Scientist: The target is a universal stress protein from Microbacteriaceae.

Target sequence: MTEHTPTDPRRVILVGVEGSRPDTVLQQAGELARDLGCELVCAHVDLGRYTVEENPDGSVHSLPLDPDLPELDEDSFDPKLAAQIERVLAPTGVSWSVRALAGEPARALAHLANTLNARMIIVGTHEASLRRGMREFFRSSVAVHLAHRQNRPVLVIPLSPVTDGGALPWE

Starting minibinder: HYIKNGVVMSPEDLADPRLVNLMSRLEELYVEYAKTGDEEVYKEIMKVLKQIAIIMVRKADAQ

Structure prediction before any mutation:
């Protein structure tokens, strides 16, 4: 009798991570997953690429949409982002892993959530403060599109203005 | 689907008095946070969001 799966917990929380400022979303998602007895799967969706092939763990091989960019046939997760995730999540004690995705974020996250049978999908906001109003602070096109594409719970985590409102890379 | 205060709720969730009460509290906290920017209010927001998330996940587990 051969094994067919290494373990069988179906208790996954999926979090979509932005490439540059993930700390608040990750901290809160990690604590929540730990407290619920879930592992945390951290997915980054690269908008500038499209999926060529899906791996068994749900990560993808992708190619750039821009034909002038080099075709890097790699499906590895960005090591700089992975290091940021480890720094934030290691103190929480949560069991976590990463997935590199491509294309439209809500579509990619909904598909991965279905593959993993995720209990919840967590996304962050783009807005760093409440200065523009509560409607802008909660606006997340990803969450709206997720609500239309699937039935799992979706939680939007707002950015902390003290922590996430520091120096911006656009300067 | 119904999106308010950063939570996507189903029609069943809208009928759950625990979630309705927590969403009302969350809205009050966001109004206060918009006025003050107080980090302690932000921490309370996160606490309420966690309570909402726990209820929603446990309802899914019970199905």
């Amino acid at each position: 009798m051969t094994e067919h799966t290494p373990t069988d917990p179906r208790r996954v929380i999926l979090v979509g991570v932005e490439g540059s400022r993930p700390d608040t979303v990750l901290q809160q998602a990690g604590e929540l997953a730990r407290d619920l007895g879930c592992e945390l799967v951290c997915a980054h969706v690269d908008l500038g690429r499209y999926t060529v092939e899906e791996n068994p763990d749900g990560s993808v091989h992708s190619l750039p949409l821009d034909p002038d960019l080099p075709e890097l046939d790699e499906d590895s997760f960005d090591p700089k982002l992975a290091a940021q995730i480890e720094r934030v999540l290691a103190p929480t004690g949560v069991s976590w892993s990463v997935r590199a995705l491509a294309g439209e974020p809500a579509r990619a996250l909904a598909h991965l959530a279905n593959t993993l049978n995720a209990r919840m999908i967590i996304v962050g906001t783009h807005e760093a403060s409440l200065r523009r109003g509560m409607r802008e602070f909660f606006r997340s096109s990803v969450a709206v599109h997720l609500a239309h594409r699937q039935n799992r719970p979706v939680l939007v985590i707002p950015l902390s203005p003290v922590t996430d409102g520091g120096a911006l890379p656009w300067e | 689907h119904y999106i308010k205060n950063g939570v996507v709720m189903s029609p069943e969730d809208l009928a759950d008095p625990r979630l309705v009460n927590l969403m009302s509290r969350l809205e009050e906290l966001y109004v206060e946070y918009a006025k003050t920017g107080d980090e302690e209010v932000y921490k309370e927001i996160m606490k309420v969001l966690k309570q909402i998330a726990i209820i929603m996940v446990r309802k899914a587990d019970a199905q």

Colleague: All structures and outcomes here come from computational prediction, so real binding may differ.

Scientist: Binder Gly6, in a loop, makes a backbone hydrogen bond with target Val156. Does p.Gly6Ile gain or lose affinity?

Colleague: It loses predicted affinity. Ile6 keeps the bond and leans against Val156, but the binder shifts, and its His1, Ile3 and Tyr30 lose contacts with target Ala147, Val144 and Phe138, respectively. A side chain branching so near the backbone may fit awkwardly here.

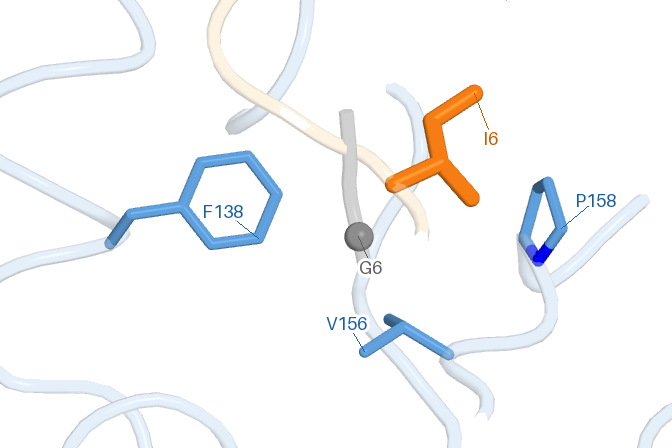
The p.Gly6Ile site with target Phe138, Val156 and Pro158, showing the old residue in gray, the new in orange and the target's in blue. Each close-up shows one of several predicted models, with close polar atoms joined by dashes; the description keeps to bonds found in a majority of the models.

Scientist: Tyr30, on the binder's second helix, rests against target Met134, Phe137, Phe138 and Pro158. In which direction does p.Tyr30Phe push binding?

Colleague: Downward, in the prediction. Phe30 retains only Met134. The hydroxyl may provide reach or help position the ring on this hydrophobic patch.

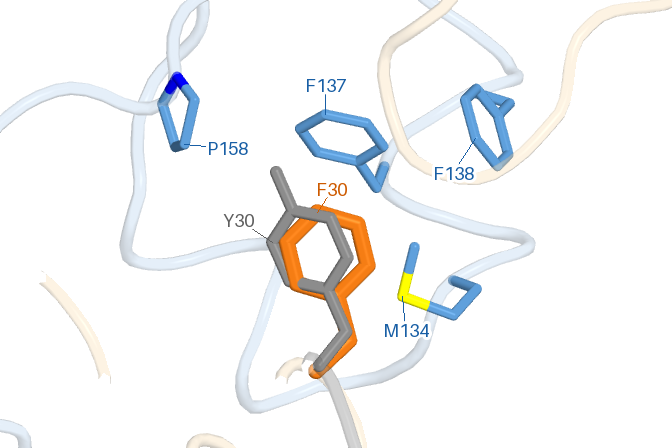
The p.Tyr30Phe replacement beside target Met134, Phe137, Phe138 and Pro158.

Scientist: Met46, on the binder's third helix, touches target Gln28 and Pro158. What is the expected effect of p.Met46Leu?

Colleague: It is expected to enhance binding, and this design becomes the running best. Leu46 keeps only Gln28, while binder Tyr30 loses target Phe138 and binder Tyr33 loses target Leu130. The contacts don't explain the gain, though leucine may be helping as a less flexible residue well suited to helices.

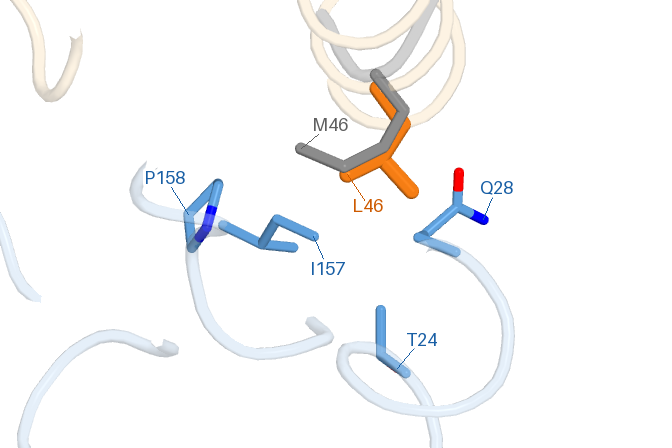
The p.Met46Leu replacement near target Thr24, Gln28, Ile157 and Pro158.

Scientist: Back at binder Gly6, with its backbone bond to target Val156, does p.Gly6Phe gain or lose affinity against the running best?

Colleague: Neither, as modelled, so glycine stays. Phe6 preserves the bond and contacts target Thr125, Leu130, Met134, Phe137 and Val156. A flat ring seems easier to accommodate than isoleucine, but its extra contacts may only offset the loss of glycine's backbone freedom.

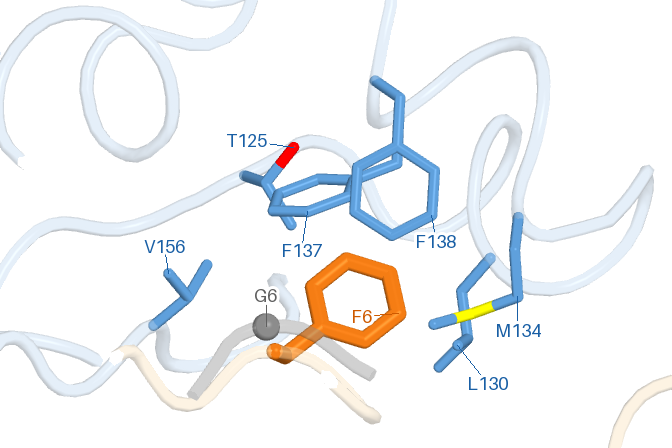
The p.Gly6Phe replacement among target Thr125, Leu130, Met134, Phe137, Phe138 and Val156.

Scientist: Val8, in the binder's second strand, touches target Ala143, Ala147 and Val154, and hydrogen-bonds to the Val154 backbone. Which way does p.Val8Ile move binding?

Colleague: Predicted binding stays put, and valine remains. Ile8 keeps the bond and the contacts with Ala147 and Val154, though not Ala143. Both residues suit a strand, and the added carbon apparently offers nothing useful.

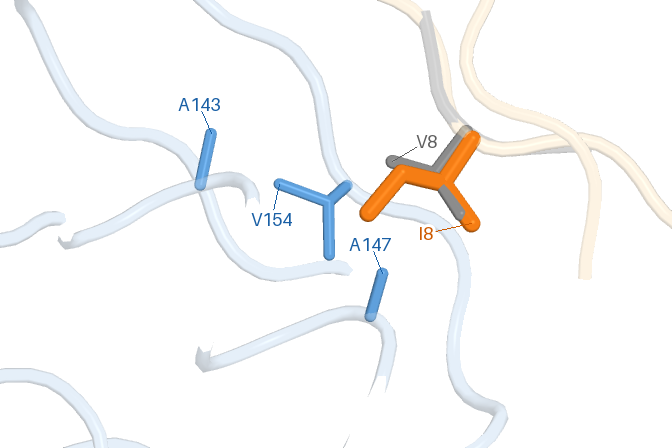
The p.Val8Ile replacement with target Ala143, Ala147 and Val154.

Scientist: Arg58, on the binder's third helix, lies against target Leu36. What should we expect from p.Arg58Lys?

Colleague: Essentially no effect on binding is expected, so arginine stays. Lys58 also meets Leu36, probably because both offer a long hydrocarbon stem beneath a positive tip.

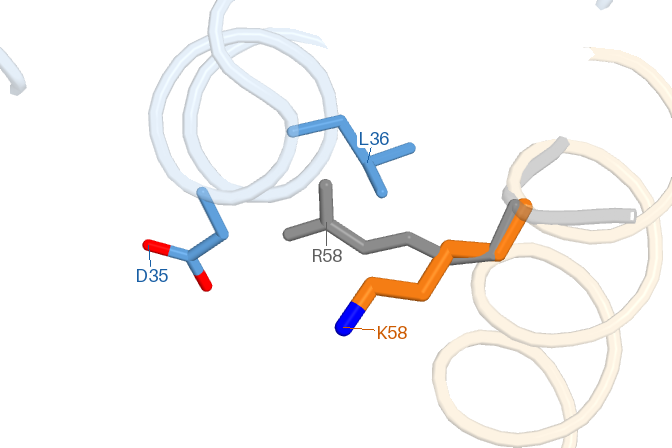
The p.Arg58Lys replacement next to target Asp35 and Leu36.

Scientist: Val7, in the binder's second strand, only grazes target Val154 and Leu155. Is affinity gained or lost with p.Val7Tyr?

Colleague: The prediction is a loss. Tyr7 settles against Leu155, but binder Val8 loses its backbone bond to Val154, and binder Met56 leaves target Met120. The large ring seems to win its contact at the expense of strand pairing.

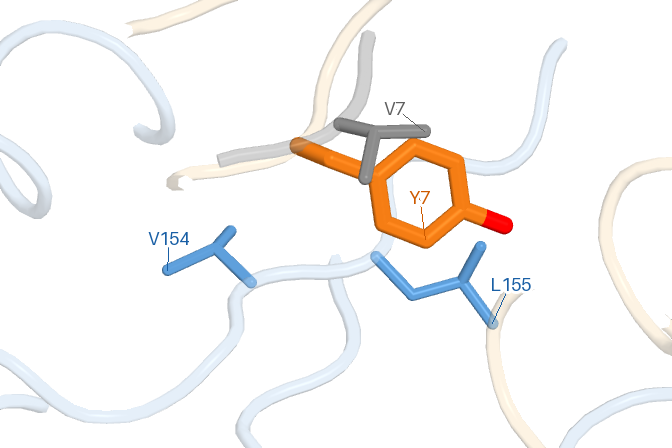
The p.Val7Tyr replacement alongside target Val154 and Leu155.

Scientist: Ala53, on the binder's third helix, nestles against target Leu32 and Met120. Where does p.Ala53Lys take binding?

Colleague: Sharply downward, by prediction. The binder can no longer be placed reliably, so its contacts are unknown. A long, charged side chain probably cannot fit the close hydrophobic surroundings that accept alanine.

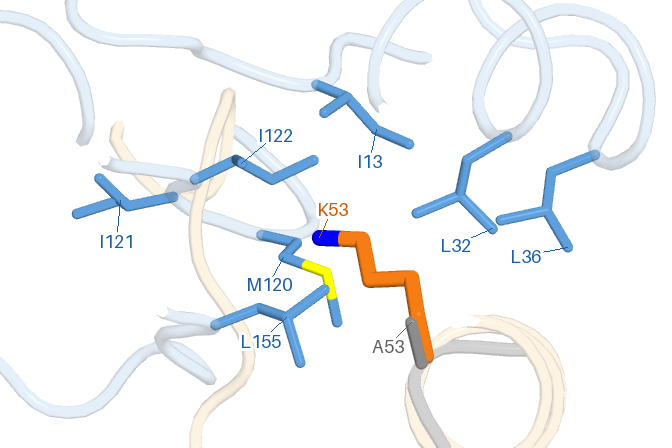
The p.Ala53Lys variant laid onto the earlier design's pose, with target residues including Leu32, Leu36, Met120 and Leu155.

Scientist: His1, at the binder's N-terminus, touches target Ala147 and Asn151. What effect is expected of p.His1Leu?

Colleague: Stronger binding is expected, making this the running best. Leu1 keeps only Asn151, but binder Ile3, Tyr33 and Ala53 gain contacts with target Ala143, Leu130 and Leu155, respectively. The benefit may come from better seating of the whole binder.

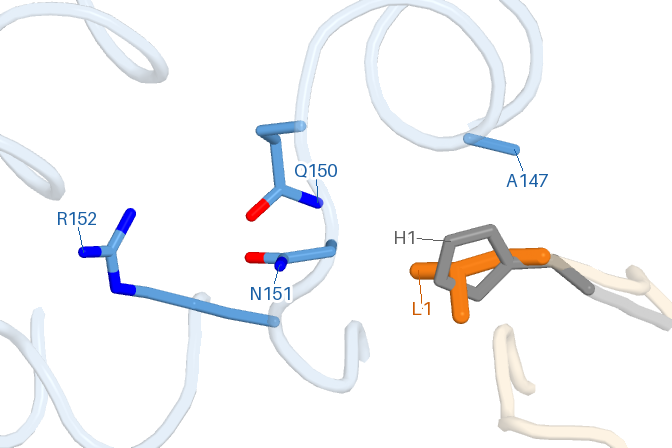
The p.His1Leu replacement near target Ala147, Gln150, Asn151 and Arg152.

Scientist: Leu49, on the binder's third helix, contacts target Leu155 and Pro158. Does p.Leu49Met raise or lower affinity?

Colleague: Neither, in the prediction, and leucine is kept. Met49 reaches both partners, with some contacts reshuffled elsewhere. A hydrophobic side chain of similar size can apparently do the same job.

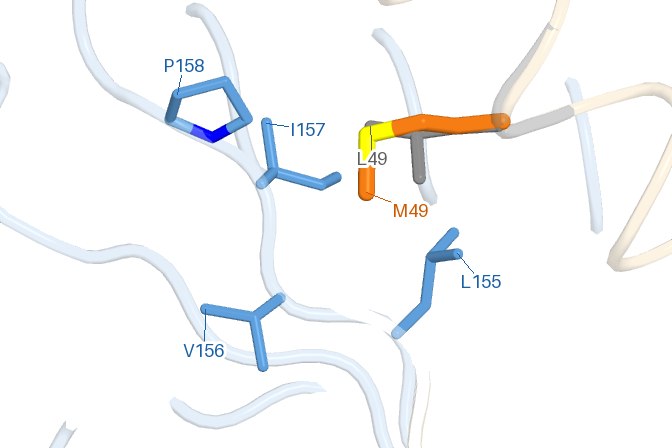
The p.Leu49Met replacement beside target Leu155, Val156, Ile157 and Pro158.

Scientist: In the running best, binder Val8 touches target Ala147 and Val154, with the backbone bond intact. In which direction does p.Val8Ile push binding now?

Colleague: Downward, as computed. Ile8 keeps those interactions and adds target Ala143, but binder Ile3 trades Ala143 for Ala147, and binder Val57 loses target Arg119. The extra bulk may nudge its neighbours. A replacement that is neutral in one design can be costly in a closely related one.

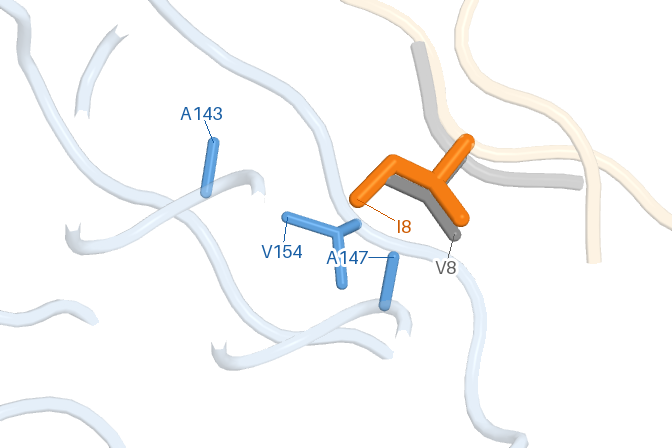
The p.Val8Ile replacement in the Leu1 design, with target Ala143, Ala147 and Val154.

Scientist: Binder Leu1 rests on target Asn151. What is the expected effect of p.Leu1Val?

Colleague: It is expected to diminish binding. Val1 finds no lasting partner on the target, presumably because it is too short.

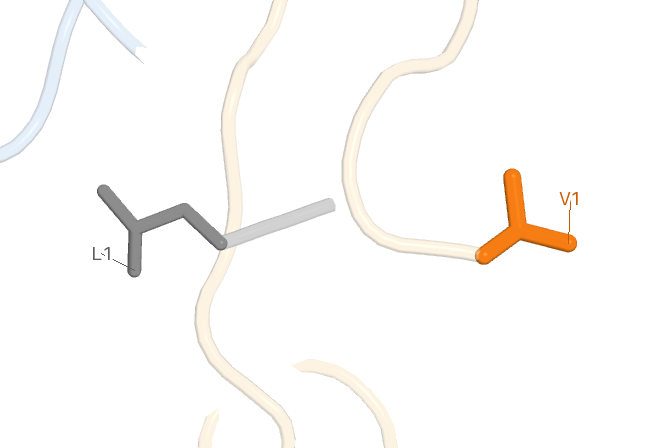
The p.Leu1Val site with the old binder laid onto the new pose and no target residue close enough to draw.

Scientist: Returning to binder Leu49, against target Leu155 and Pro158, does p.Leu49Thr gain or lose affinity?

Colleague: It loses a great deal of predicted affinity. Thr49 keeps Leu155 but misses Pro158, and binder Val57 loses target Arg119. Threonine is shorter, more polar and less comfortable in a helix than leucine or methionine, and any of these differences could contribute.

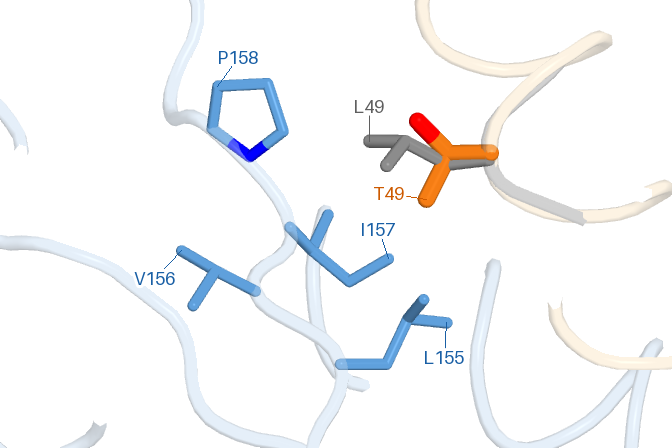
The p.Leu49Thr replacement beside target Leu155, Val156, Ile157 and Pro158.

Scientist: Ile3, in the binder's first strand, touches target Ala143. Which way does p.Ile3Met send binding?

Colleague: Upward, in the prediction, and this design takes over as the running best. Met3 spans target Phe138, Ala143 and Val144. Binder Asn5, Val8 and Ala34 also pick up target Met134, Ala143 and Leu130, respectively. The longer, unbranched chain probably follows this hydrophobic surface more closely.

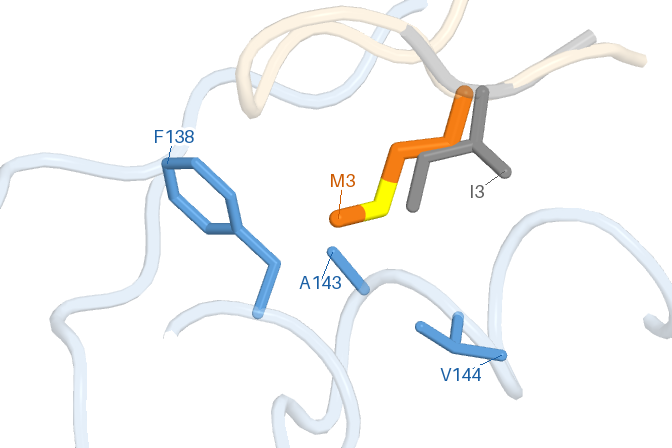
The p.Ile3Met replacement with target Phe138, Ala143 and Val144.

Scientist: Binder Leu1 still contacts target Asn151. What should p.Leu1Phe do?

Colleague: Little or no effect is expected, so leucine stays. Phe1 touches Asn151 and extends to target Arg152 and Pro153. Once a hydrophobic side chain here reaches the target, covering more surface seems to add little.

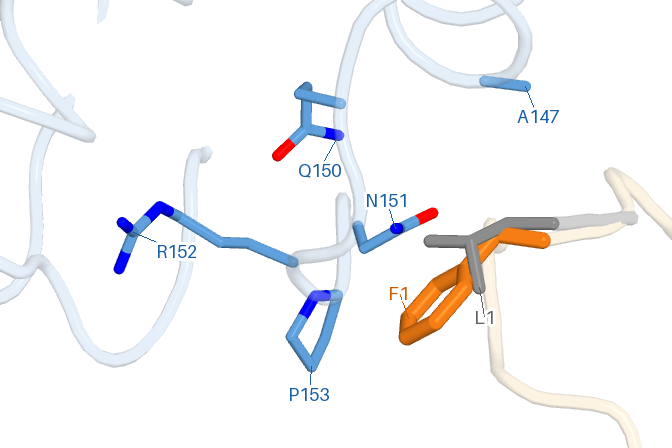
The p.Leu1Phe replacement near target Ala147, Gln150, Asn151, Arg152 and Pro153.

Scientist: Glu39, on the binder's third helix, has no consistent partner on the target. Is affinity gained or lost with p.Glu39Phe?

Colleague: Neither is predicted, and glutamate remains. Phe39 finds target Val162, but this contact at the interface's edge probably buries too little to matter.

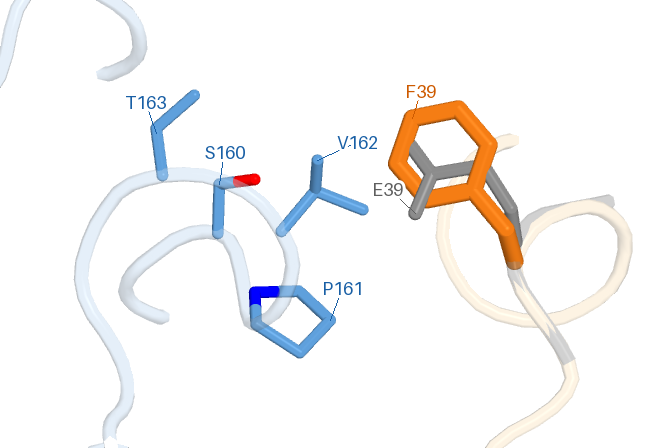
The p.Glu39Phe replacement near target Ser160, Pro161, Val162 and Thr163.

Scientist: Binder Tyr30 now lies against target Leu130, Met134, Phe138 and Pro158. In which direction does p.Tyr30His move binding?

Colleague: Predicted binding goes down. His30 has no sustained hold on the target, binder Ala34 loses Leu130, and binder Lys50 switches its salt bridge from target Asp35 to Glu31. Since phenylalanine also falls short, this patch seems to need tyrosine's full length as well as a ring.

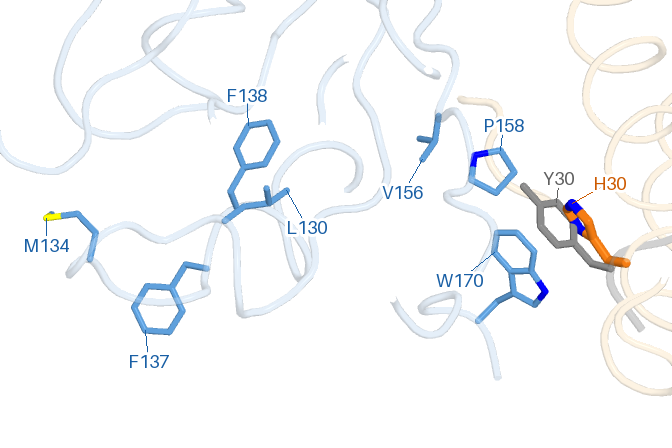
The p.Tyr30His replacement with target residues including Leu130, Met134, Phe138 and Pro158.

Scientist: Asn5, in a binder loop, touches target Met134. What is the expected effect of p.Asn5Thr?

Colleague: Binding is expected to be about the same, so asparagine stays. Thr5 merely brushes target Met134 and Phe138, while binder Leu1 gains target Arg152 and binder Lys50 again trades target Asp35 for Glu31. Either the Met134 contact matters little or these shifts compensate.

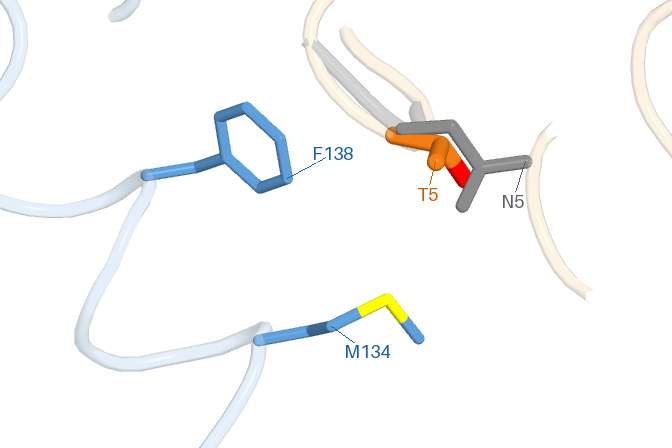
The p.Asn5Thr replacement beside target Met134 and Phe138.

Scientist: Which design is best overall?

Colleague: The one carrying p.His1Leu, p.Ile3Met and p.Met46Leu. It is predicted to bind far better than the start, and its interface is modelled with confidence.

Final sequence: LYMKNGVVMSPEDLADPRLVNLMSRLEELYVEYAKTGDEEVYKEILKVLKQIAIIMVRKADAQ

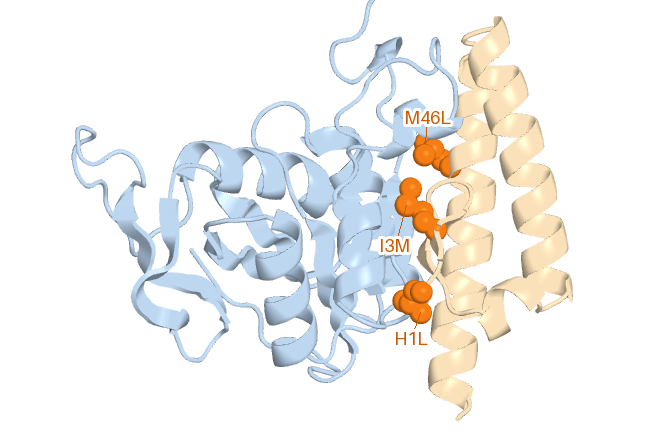
The final complex, with the target in pale blue, the binder in pale orange and the side chains that differ from the start as orange spheres.

Scientist: What does this target want from a binder?

Colleague: The predictions favor backbone pairing surrounded by well-fitted hydrophobic side chains. Binder Gly6 and Val8 hydrogen-bond to target Val156 and Val154, and valine is preferred at binder positions 7 and 8. Nearby, they favor leucine or phenylalanine at position 1, methionine at 3 for target Phe138, Ala143 and Val144, and tyrosine at 30 for the patch around target Met134 and Pro158.

On the binder's third helix, they favor leucine at 46, leucine or methionine at 49 against target Leu155, and small alanine at 53. Binder Tyr42 hydrogen-bonds to the backbone of target Pro158 and Ser160, binder Ile54, Met56 and Val57 extend the hydrophobic face, and binder Asp61 forms salt bridges with target Arg11 and Arg119, though none of these is tested by replacement.

The predictions weigh most heavily against lysine at binder position 53 and threonine at 49. They also discourage shorter side chains at 1 and 30, isoleucine at 6, and bulk that disturbs the paired strand. Extra contacts alone are a poor guide, as the phenylalanines at 1, 6 and 39 all add them without a predicted gain.